Designing a minibinder against an HK97-gp10 putative tail component

The binder covers an exposed strand edge and the hydrophobic faces of neighbouring helices on its target, a bacteriophage HK97-gp10 putative tail component from Hyphomicrobiales. All structures and outcomes here are computed, and none has been tested by experiment.

Target sequence, possibly one domain of the protein: MRAEGFDQLVIALRHAGERVEDKARKTMRRGADKIVKTAQLYAPVDKHNLEDSIHKEIGYERRGRLKIDIVMGGEVNGVNVDRYALLVHENYSSLKPGAGTIAKRMANPGVYIGEKFLERAMADSEAKLKNAMISAVAEEWTLEGGEGDSDDDDED

Starting binder, 64 residues: QNSGRPRIILILITFRSSGGPLVIRMTLYFLQGEDEEELEEEAAELIAEAEADPNAKVTVVEFQ

At the outset, the binder's second strand makes backbone hydrogen bonds with the target's Leu66, Ile68, Ile70 and Met72, while its first and third strands lie against helices. Each round makes one replacement in the current lead, the best design so far, which changes only when a variant outranks it.

In the second strand, the binder's Leu22 touches the target's Met72, Leu86 and His89. What comes of changing leucine 22 to tyrosine? Computed binding goes down, and leucine stays. Tyrosine keeps those neighbours, reaches the target's Leu118 and hydrogen-bonds to its Glu90, but the binder moves and its Phe15 leaves Leu118. The larger ring may gain its contacts at the expense of the surrounding fit.

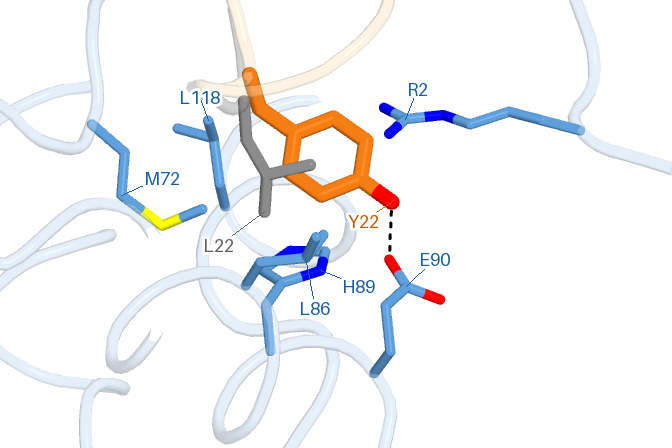
Leucine 22 to tyrosine, with the old side chain gray, the new one orange, and target residues including Met72, His89, Glu90 and Leu118 blue. Each close-up shows one of several predicted models, with close polar atoms joined by dashes; only those that persist from model to model count as bonds in the text.

Further along that strand, the binder's Tyr29 rests against the target's Arg65. How does tyrosine 29 to aspartate fare? It ranks lower and is dropped. Aspartate forms a salt bridge with Arg65, yet the binder repositions, and its first strand loses contacts with the target's Met28, Leu118 and Met122. An exposed charge pair is probably a poor substitute for a broad aromatic surface here.

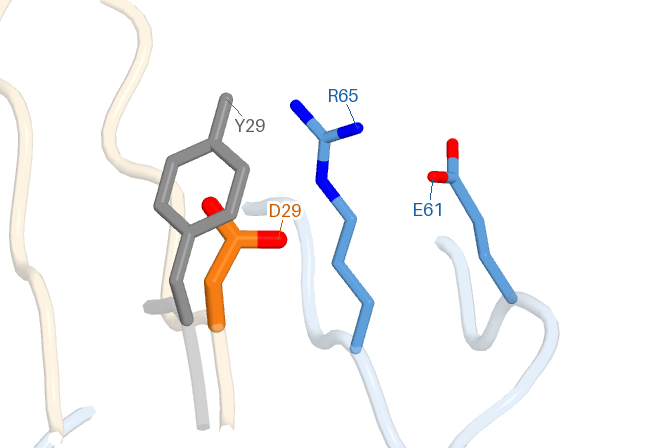
Tyrosine 29 to aspartate, with the target's Glu61 and Arg65.

What about valine 23 to alanine, where the binder's side chain lies across the target's Asp69 and Val71? The variant comes out behind in the prediction. Alanine reaches only Val71, and the binder settles differently. Valine's branched side chain suits a strand and covers more surface, and both properties likely help support the pairing with the target.

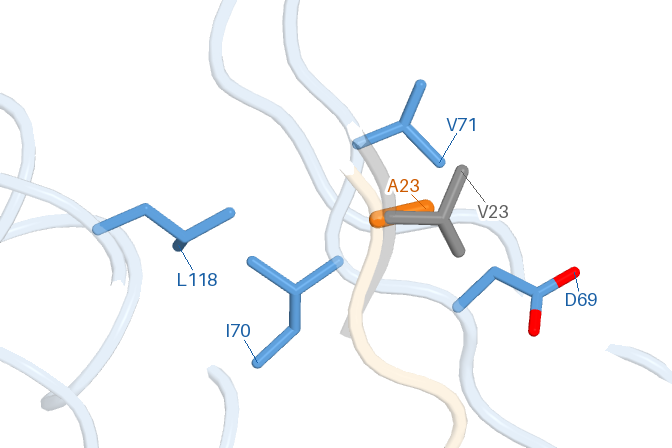
Valine 23 to alanine, with the target's Asp69, Ile70 and Val71.

The binder's first strand places Phe15 against the target's Leu118, Glu119 and Met122. What follows from phenylalanine 15 to leucine? The ranking is about the same, so the current lead stands. Leucine retains Glu119 and Met122, while the binder's Leu22 picks up Leu118 and gives up the target's Leu86. Neighbouring hydrophobic side chains seem able to share this patch.

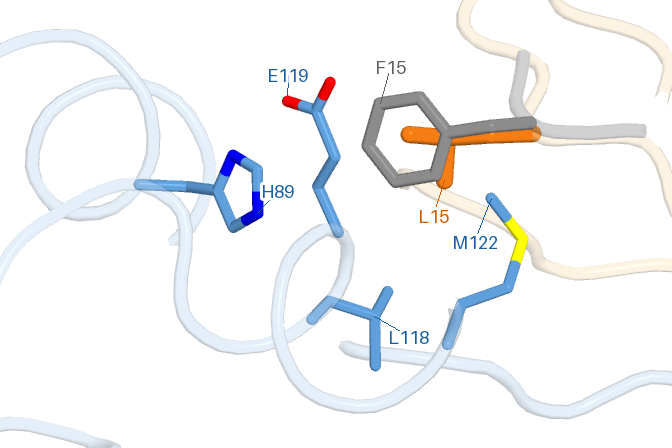
Phenylalanine 15 to leucine, with the target's Leu118, Glu119 and Met122.

At the end of the second strand, the binder's Phe30 covers the target's helical Glu21, Ala24 and Arg25. How does phenylalanine 30 to leucine compare? It is inferior by the score and is set aside. Leucine touches the target's Glu21 and Arg65 but loses Ala24 and Arg25, and the binder slides. A flat ring probably spans this stretch of helix better.

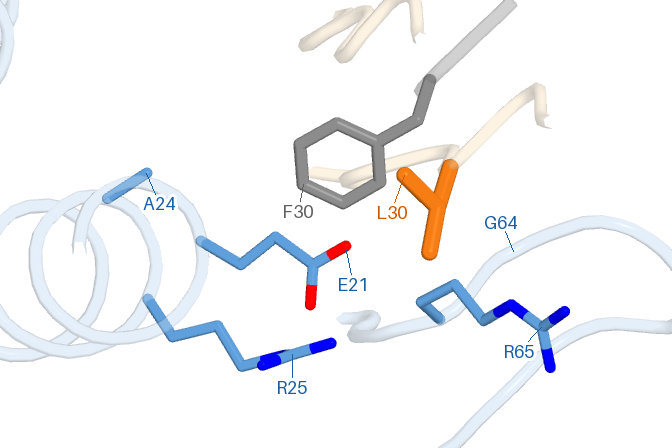
Phenylalanine 30 to leucine, with the target's Glu21, Ala24, Arg25 and Arg65.

In the first strand, the binder's Ile13 contacts the target's Met122. What is the effect of isoleucine 13 to arginine? Computed binding goes up, and this variant becomes the current lead. Arginine itself only grazes Met122, but the interface rearranges: the binder's Ile8, Leu10 and Leu12 now meet the target's Val137, Leu129 and Met122, respectively. Some contacts go, including the backbone bond from the binder's Leu22 to the target's Met72. Because a charged side chain prefers water, arginine may favor an arrangement that presents the strand's other hydrophobic residues to the target.

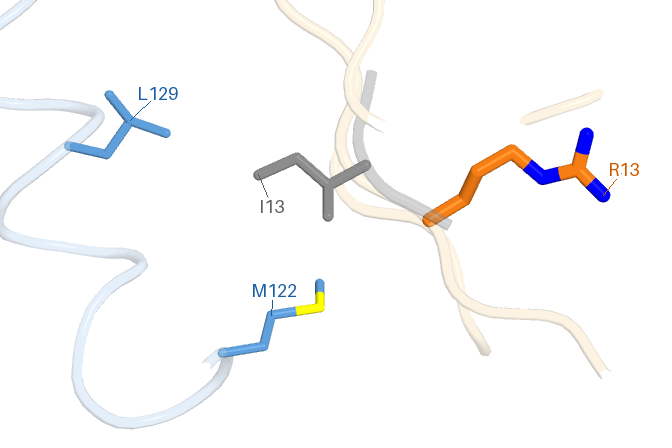
Isoleucine 13 to arginine, with the target's Met122 and Leu129.

With the binder's Leu10 now against the target's Leu129, what does leucine 10 to asparagine do? The design ranks far lower, and leucine is retained. Asparagine sits by the target's Met28 instead, and the binder moves, regaining the backbone bond to the target's Met72. The likely cost is a polar amide among hydrophobic side chains that offer it few hydrogen-bonding partners.

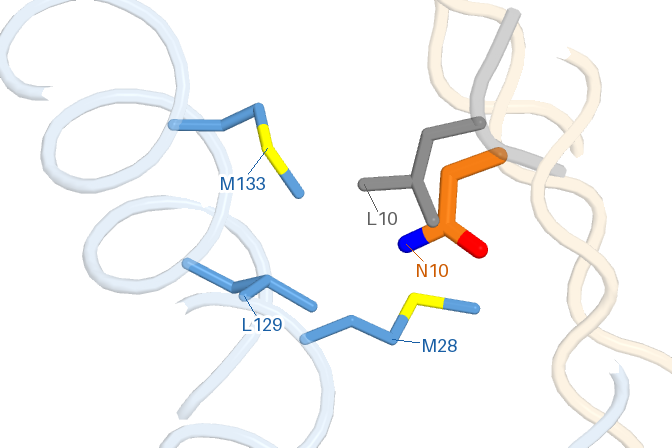
Leucine 10 to asparagine, with the target's Met28, Leu129 and Met133.

Midway along the second strand, the binder's Met26 touches the target's Met28 and Ala32 and makes a backbone bond to its Ile68. Where does methionine 26 to valine land? It comes out far behind in the prediction. Valine preserves the backbone bond and the Met28 contact but misses Ala32, and the binder is displaced. Methionine's length and flexibility appear to fill a space that valine cannot reach.

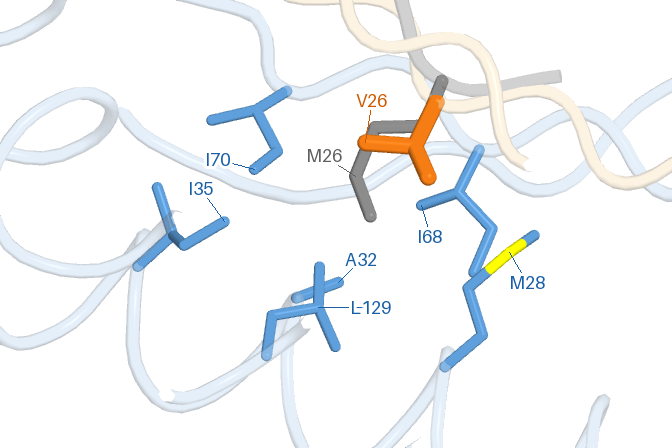
Methionine 26 to valine, with the target's Met28, Ala32, Ile35 and Ile68.

Near the start of the first strand, the binder's Pro6 leans on the target's Trp141. How does proline 6 to arginine turn out? It is superior by the score and becomes the current lead, with Arg13 carried along. The new arginine only brushes the target's Leu13 and Gly17. As the binder resettles, its Leu10 trades the target's Leu129 for Met28 and Met133, and its Ile24 gains side-chain contact with the target's Ile70. Removing proline's backbone constraint may let the strand seat better, so the benefit need not come from the charge.

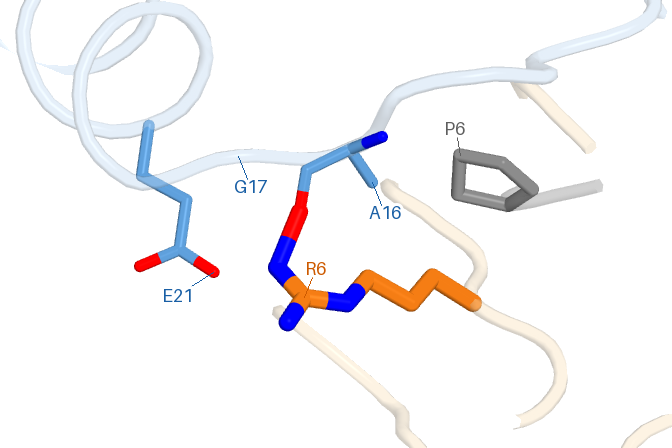
Proline 6 to arginine, with the old binder laid onto the new pose and the target's Ala16, Gly17 and Glu21.

The binder's Gly4 lies in a loop with no lasting target contact. What happens with glycine 4 to serine? The ranking hardly moves, and glycine stays. Serine finds no steady partner either, which suggests this position has little part in the interface.

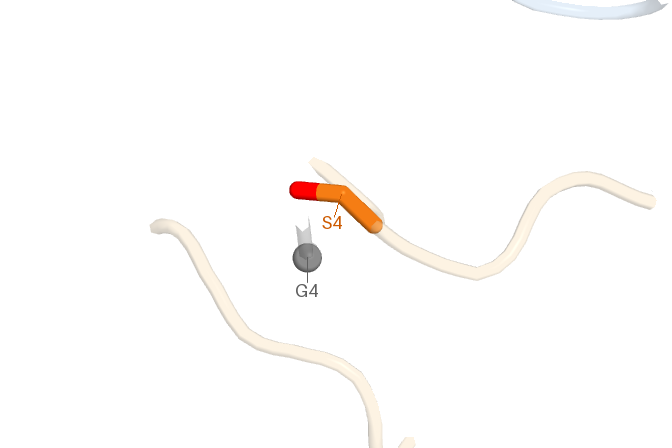
Glycine 4 to serine, with no target residue near enough to draw.

On the third strand, the binder's Val61 meets the target's Lys130. What does the prediction make of valine 61 to phenylalanine? The two designs come out about level, leaving the current lead in place. Phenylalanine also lies against Lys130, while a few contacts change elsewhere. Either side chain can presumably cover the lysine's hydrocarbon stem, and extra bulk adds little.

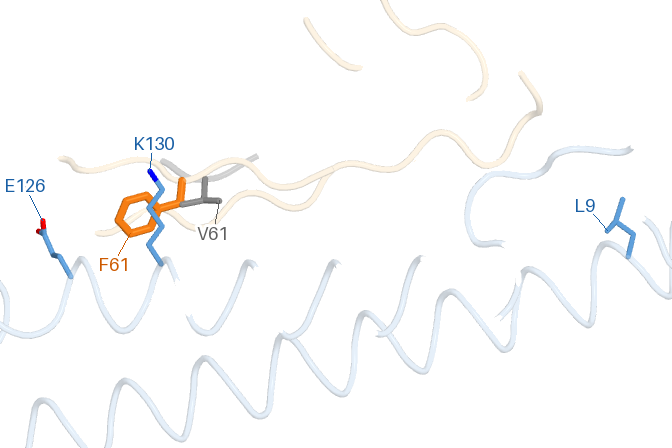
Valine 61 to phenylalanine, with the target's Glu126 and Lys130.

In the current lead, the binder's Tyr29 sits by the target's Arg63 and Gly64. How does tyrosine 29 to phenylalanine perform? Computed binding is essentially unchanged, and tyrosine remains. Phenylalanine rests on the target's Arg65 as the binder adjusts its position. Taken with the aspartate result in the starting design, this suggests the ring matters more than the hydroxyl.

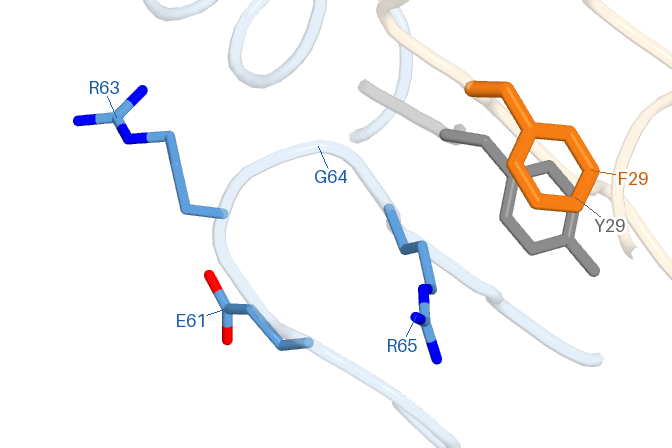
Tyrosine 29 to phenylalanine, with the target's Arg63, Gly64 and Arg65.

The binder's Val60, in the third strand, has no steady contact with the target. What results from valine 60 to glutamate? The variant is far inferior by the score and is discarded. Glutamate makes no lasting contact either, although the neighbouring Thr59 loses its hydrogen bond to the target's Glu126. The contacts hardly explain so large a drop; valine may support the binder's own fold, which a charge could disturb.

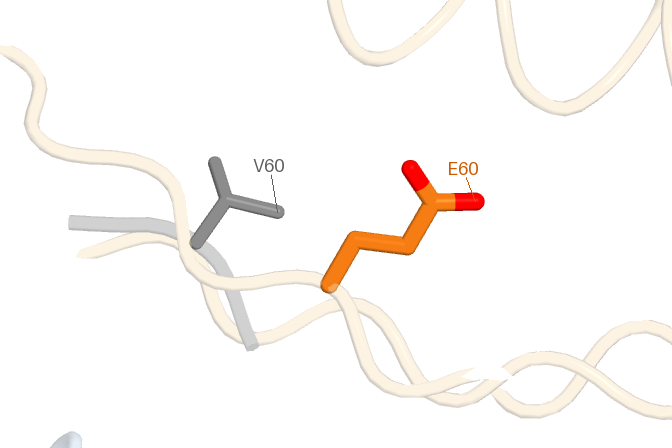
Valine 60 to glutamate, with the old binder laid onto the new pose and no target residue near enough to draw.

At the beginning of the first strand, the binder's Arg5 makes glancing contact with the target's Asp149. What comes of arginine 5 to tyrosine? It ranks about level with the current lead and is not adopted. Tyrosine has no steady partner, so the arginine's brush with the target's acidic tail probably contributes little.

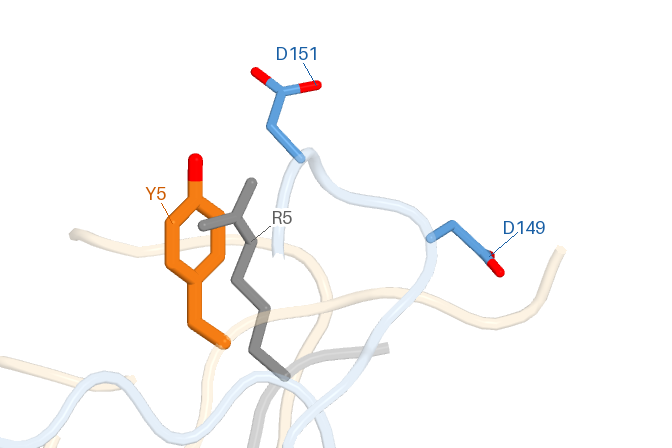
Arginine 5 to tyrosine, with the target's Asp149 and Asp151.

In the second strand, the binder's Arg25 forms a salt bridge with the target's Asp69 and lies against its similarly charged Lys67. How does arginine 25 to leucine fare? Computed binding goes down sharply, so arginine stays. Leucine still touches Asp69, but the salt bridge and the Lys67 contact disappear, and the binder's Val23 also leaves Asp69. The charge pair and long side chain apparently outweigh any repulsion from the lysine.

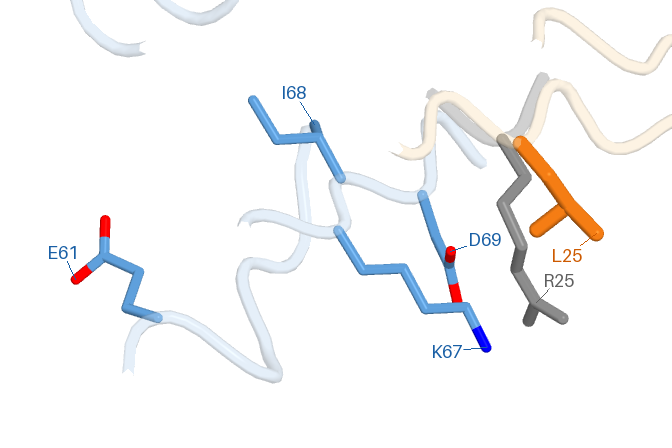
Arginine 25 to leucine, with the target's Lys67, Ile68 and Asp69.

The binder's Arg16, at the far end of the first strand, makes a salt bridge with the target's Glu90. What is the outcome of arginine 16 to proline? The design comes out behind in the prediction and is dropped. Proline holds no steady contact, and the binder's Lys57 also loses its salt bridge to the target's Glu126. Both the missing charge and proline's poor fit in strands could contribute, and this replacement cannot separate them.

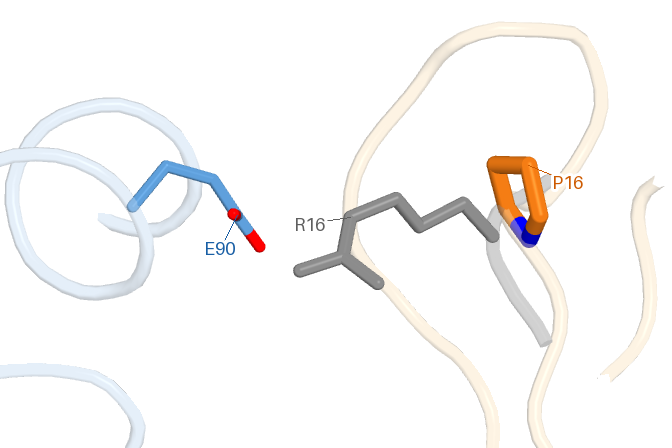
Arginine 16 to proline, with the target's Glu90.

What of lysine 57 to arginine, at the binder's third-strand position that pairs with the target's Glu126? Neither design is clearly superior by the score, and lysine is kept. Arginine makes the same salt bridge, suggesting that either positive side chain serves.

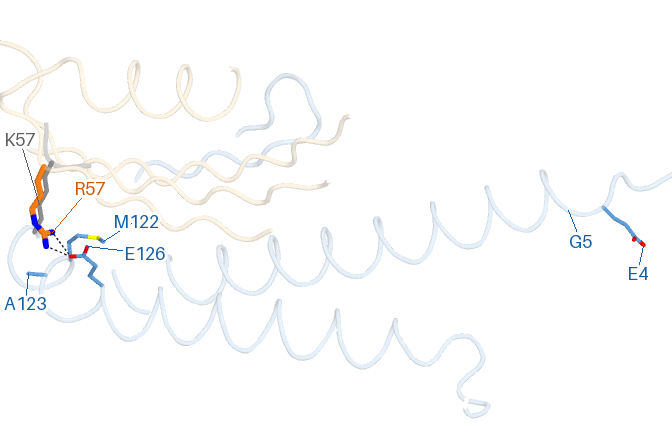
Lysine 57 to arginine, with the target's Met122, Ala123 and Glu126.

Next door, the binder's Val58 has no persistent target contact. How does valine 58 to leucine compare? It ranks far lower, and valine stays. Leucine touches the target's Gln8, but the binder shifts, its Leu10 leaving the target's Met28 and Met133 and its Ile24 losing side-chain contact with Ile70. Leucine is bulkier and less inclined to form strands, so it may alter how the binder's sheet is supported.

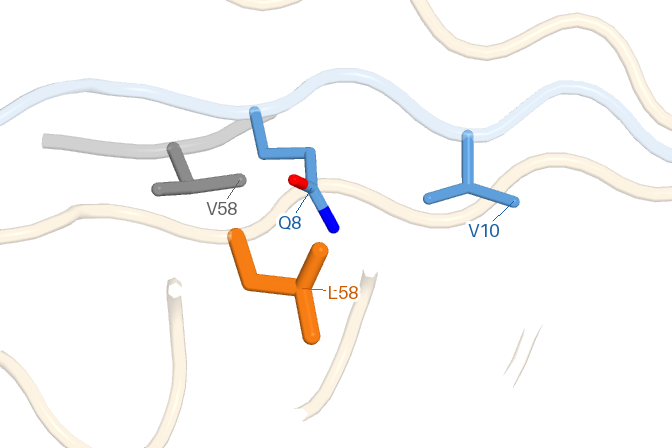
Valine 58 to leucine, with the old binder laid onto the new pose and the target's Gln8 and Val10.

The best design overall carries isoleucine 13 to arginine and proline 6 to arginine. It ranks far higher than the start, and its interface is predicted with confidence.

Final binder: QNSGRRRIILILRTFRSSGGPLVIRMTLYFLQGEDEEELEEEAAELIAEAEADPNAKVTVVEFQ

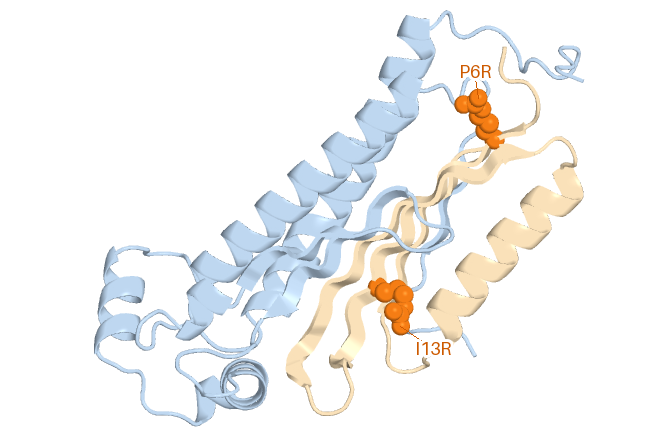
The whole final complex, with the target pale blue, the binder pale orange and the side chains that differ from the start as orange spheres.

The predictions favor a binder whose second strand pairs with the target's Arg65 to Ile70 edge and presents hydrophobic side chains to the adjoining helices. On the binder, that means leucine at 22, valine at 23, a long methionine at 26 reaching the target's Met28 and Ala32, and aromatic rings at 29 and 30. The binder's Ile24 and Leu28 also sit in this interface, though neither is varied here. Its first strand does best with hydrophobic Leu10 against the target's Met28 and Met133, and with arginines at 6 and 13 that seem to help indirectly.

Around this core, the predictions favor positive binder side chains facing the target's acids: Arg25 at Asp69, Arg16 at Glu90, and lysine or arginine at 57 beside Glu126. Binder positions 4, 5, 15 and 61 tolerate the replacements tried. The changes to avoid are shrinking the second strand's contact residues, enlarging 22 to tyrosine, making 10 polar, removing the charge at 25, putting proline at 16, and disturbing the valines at 58 and 60, which appear to matter without steadily touching the target.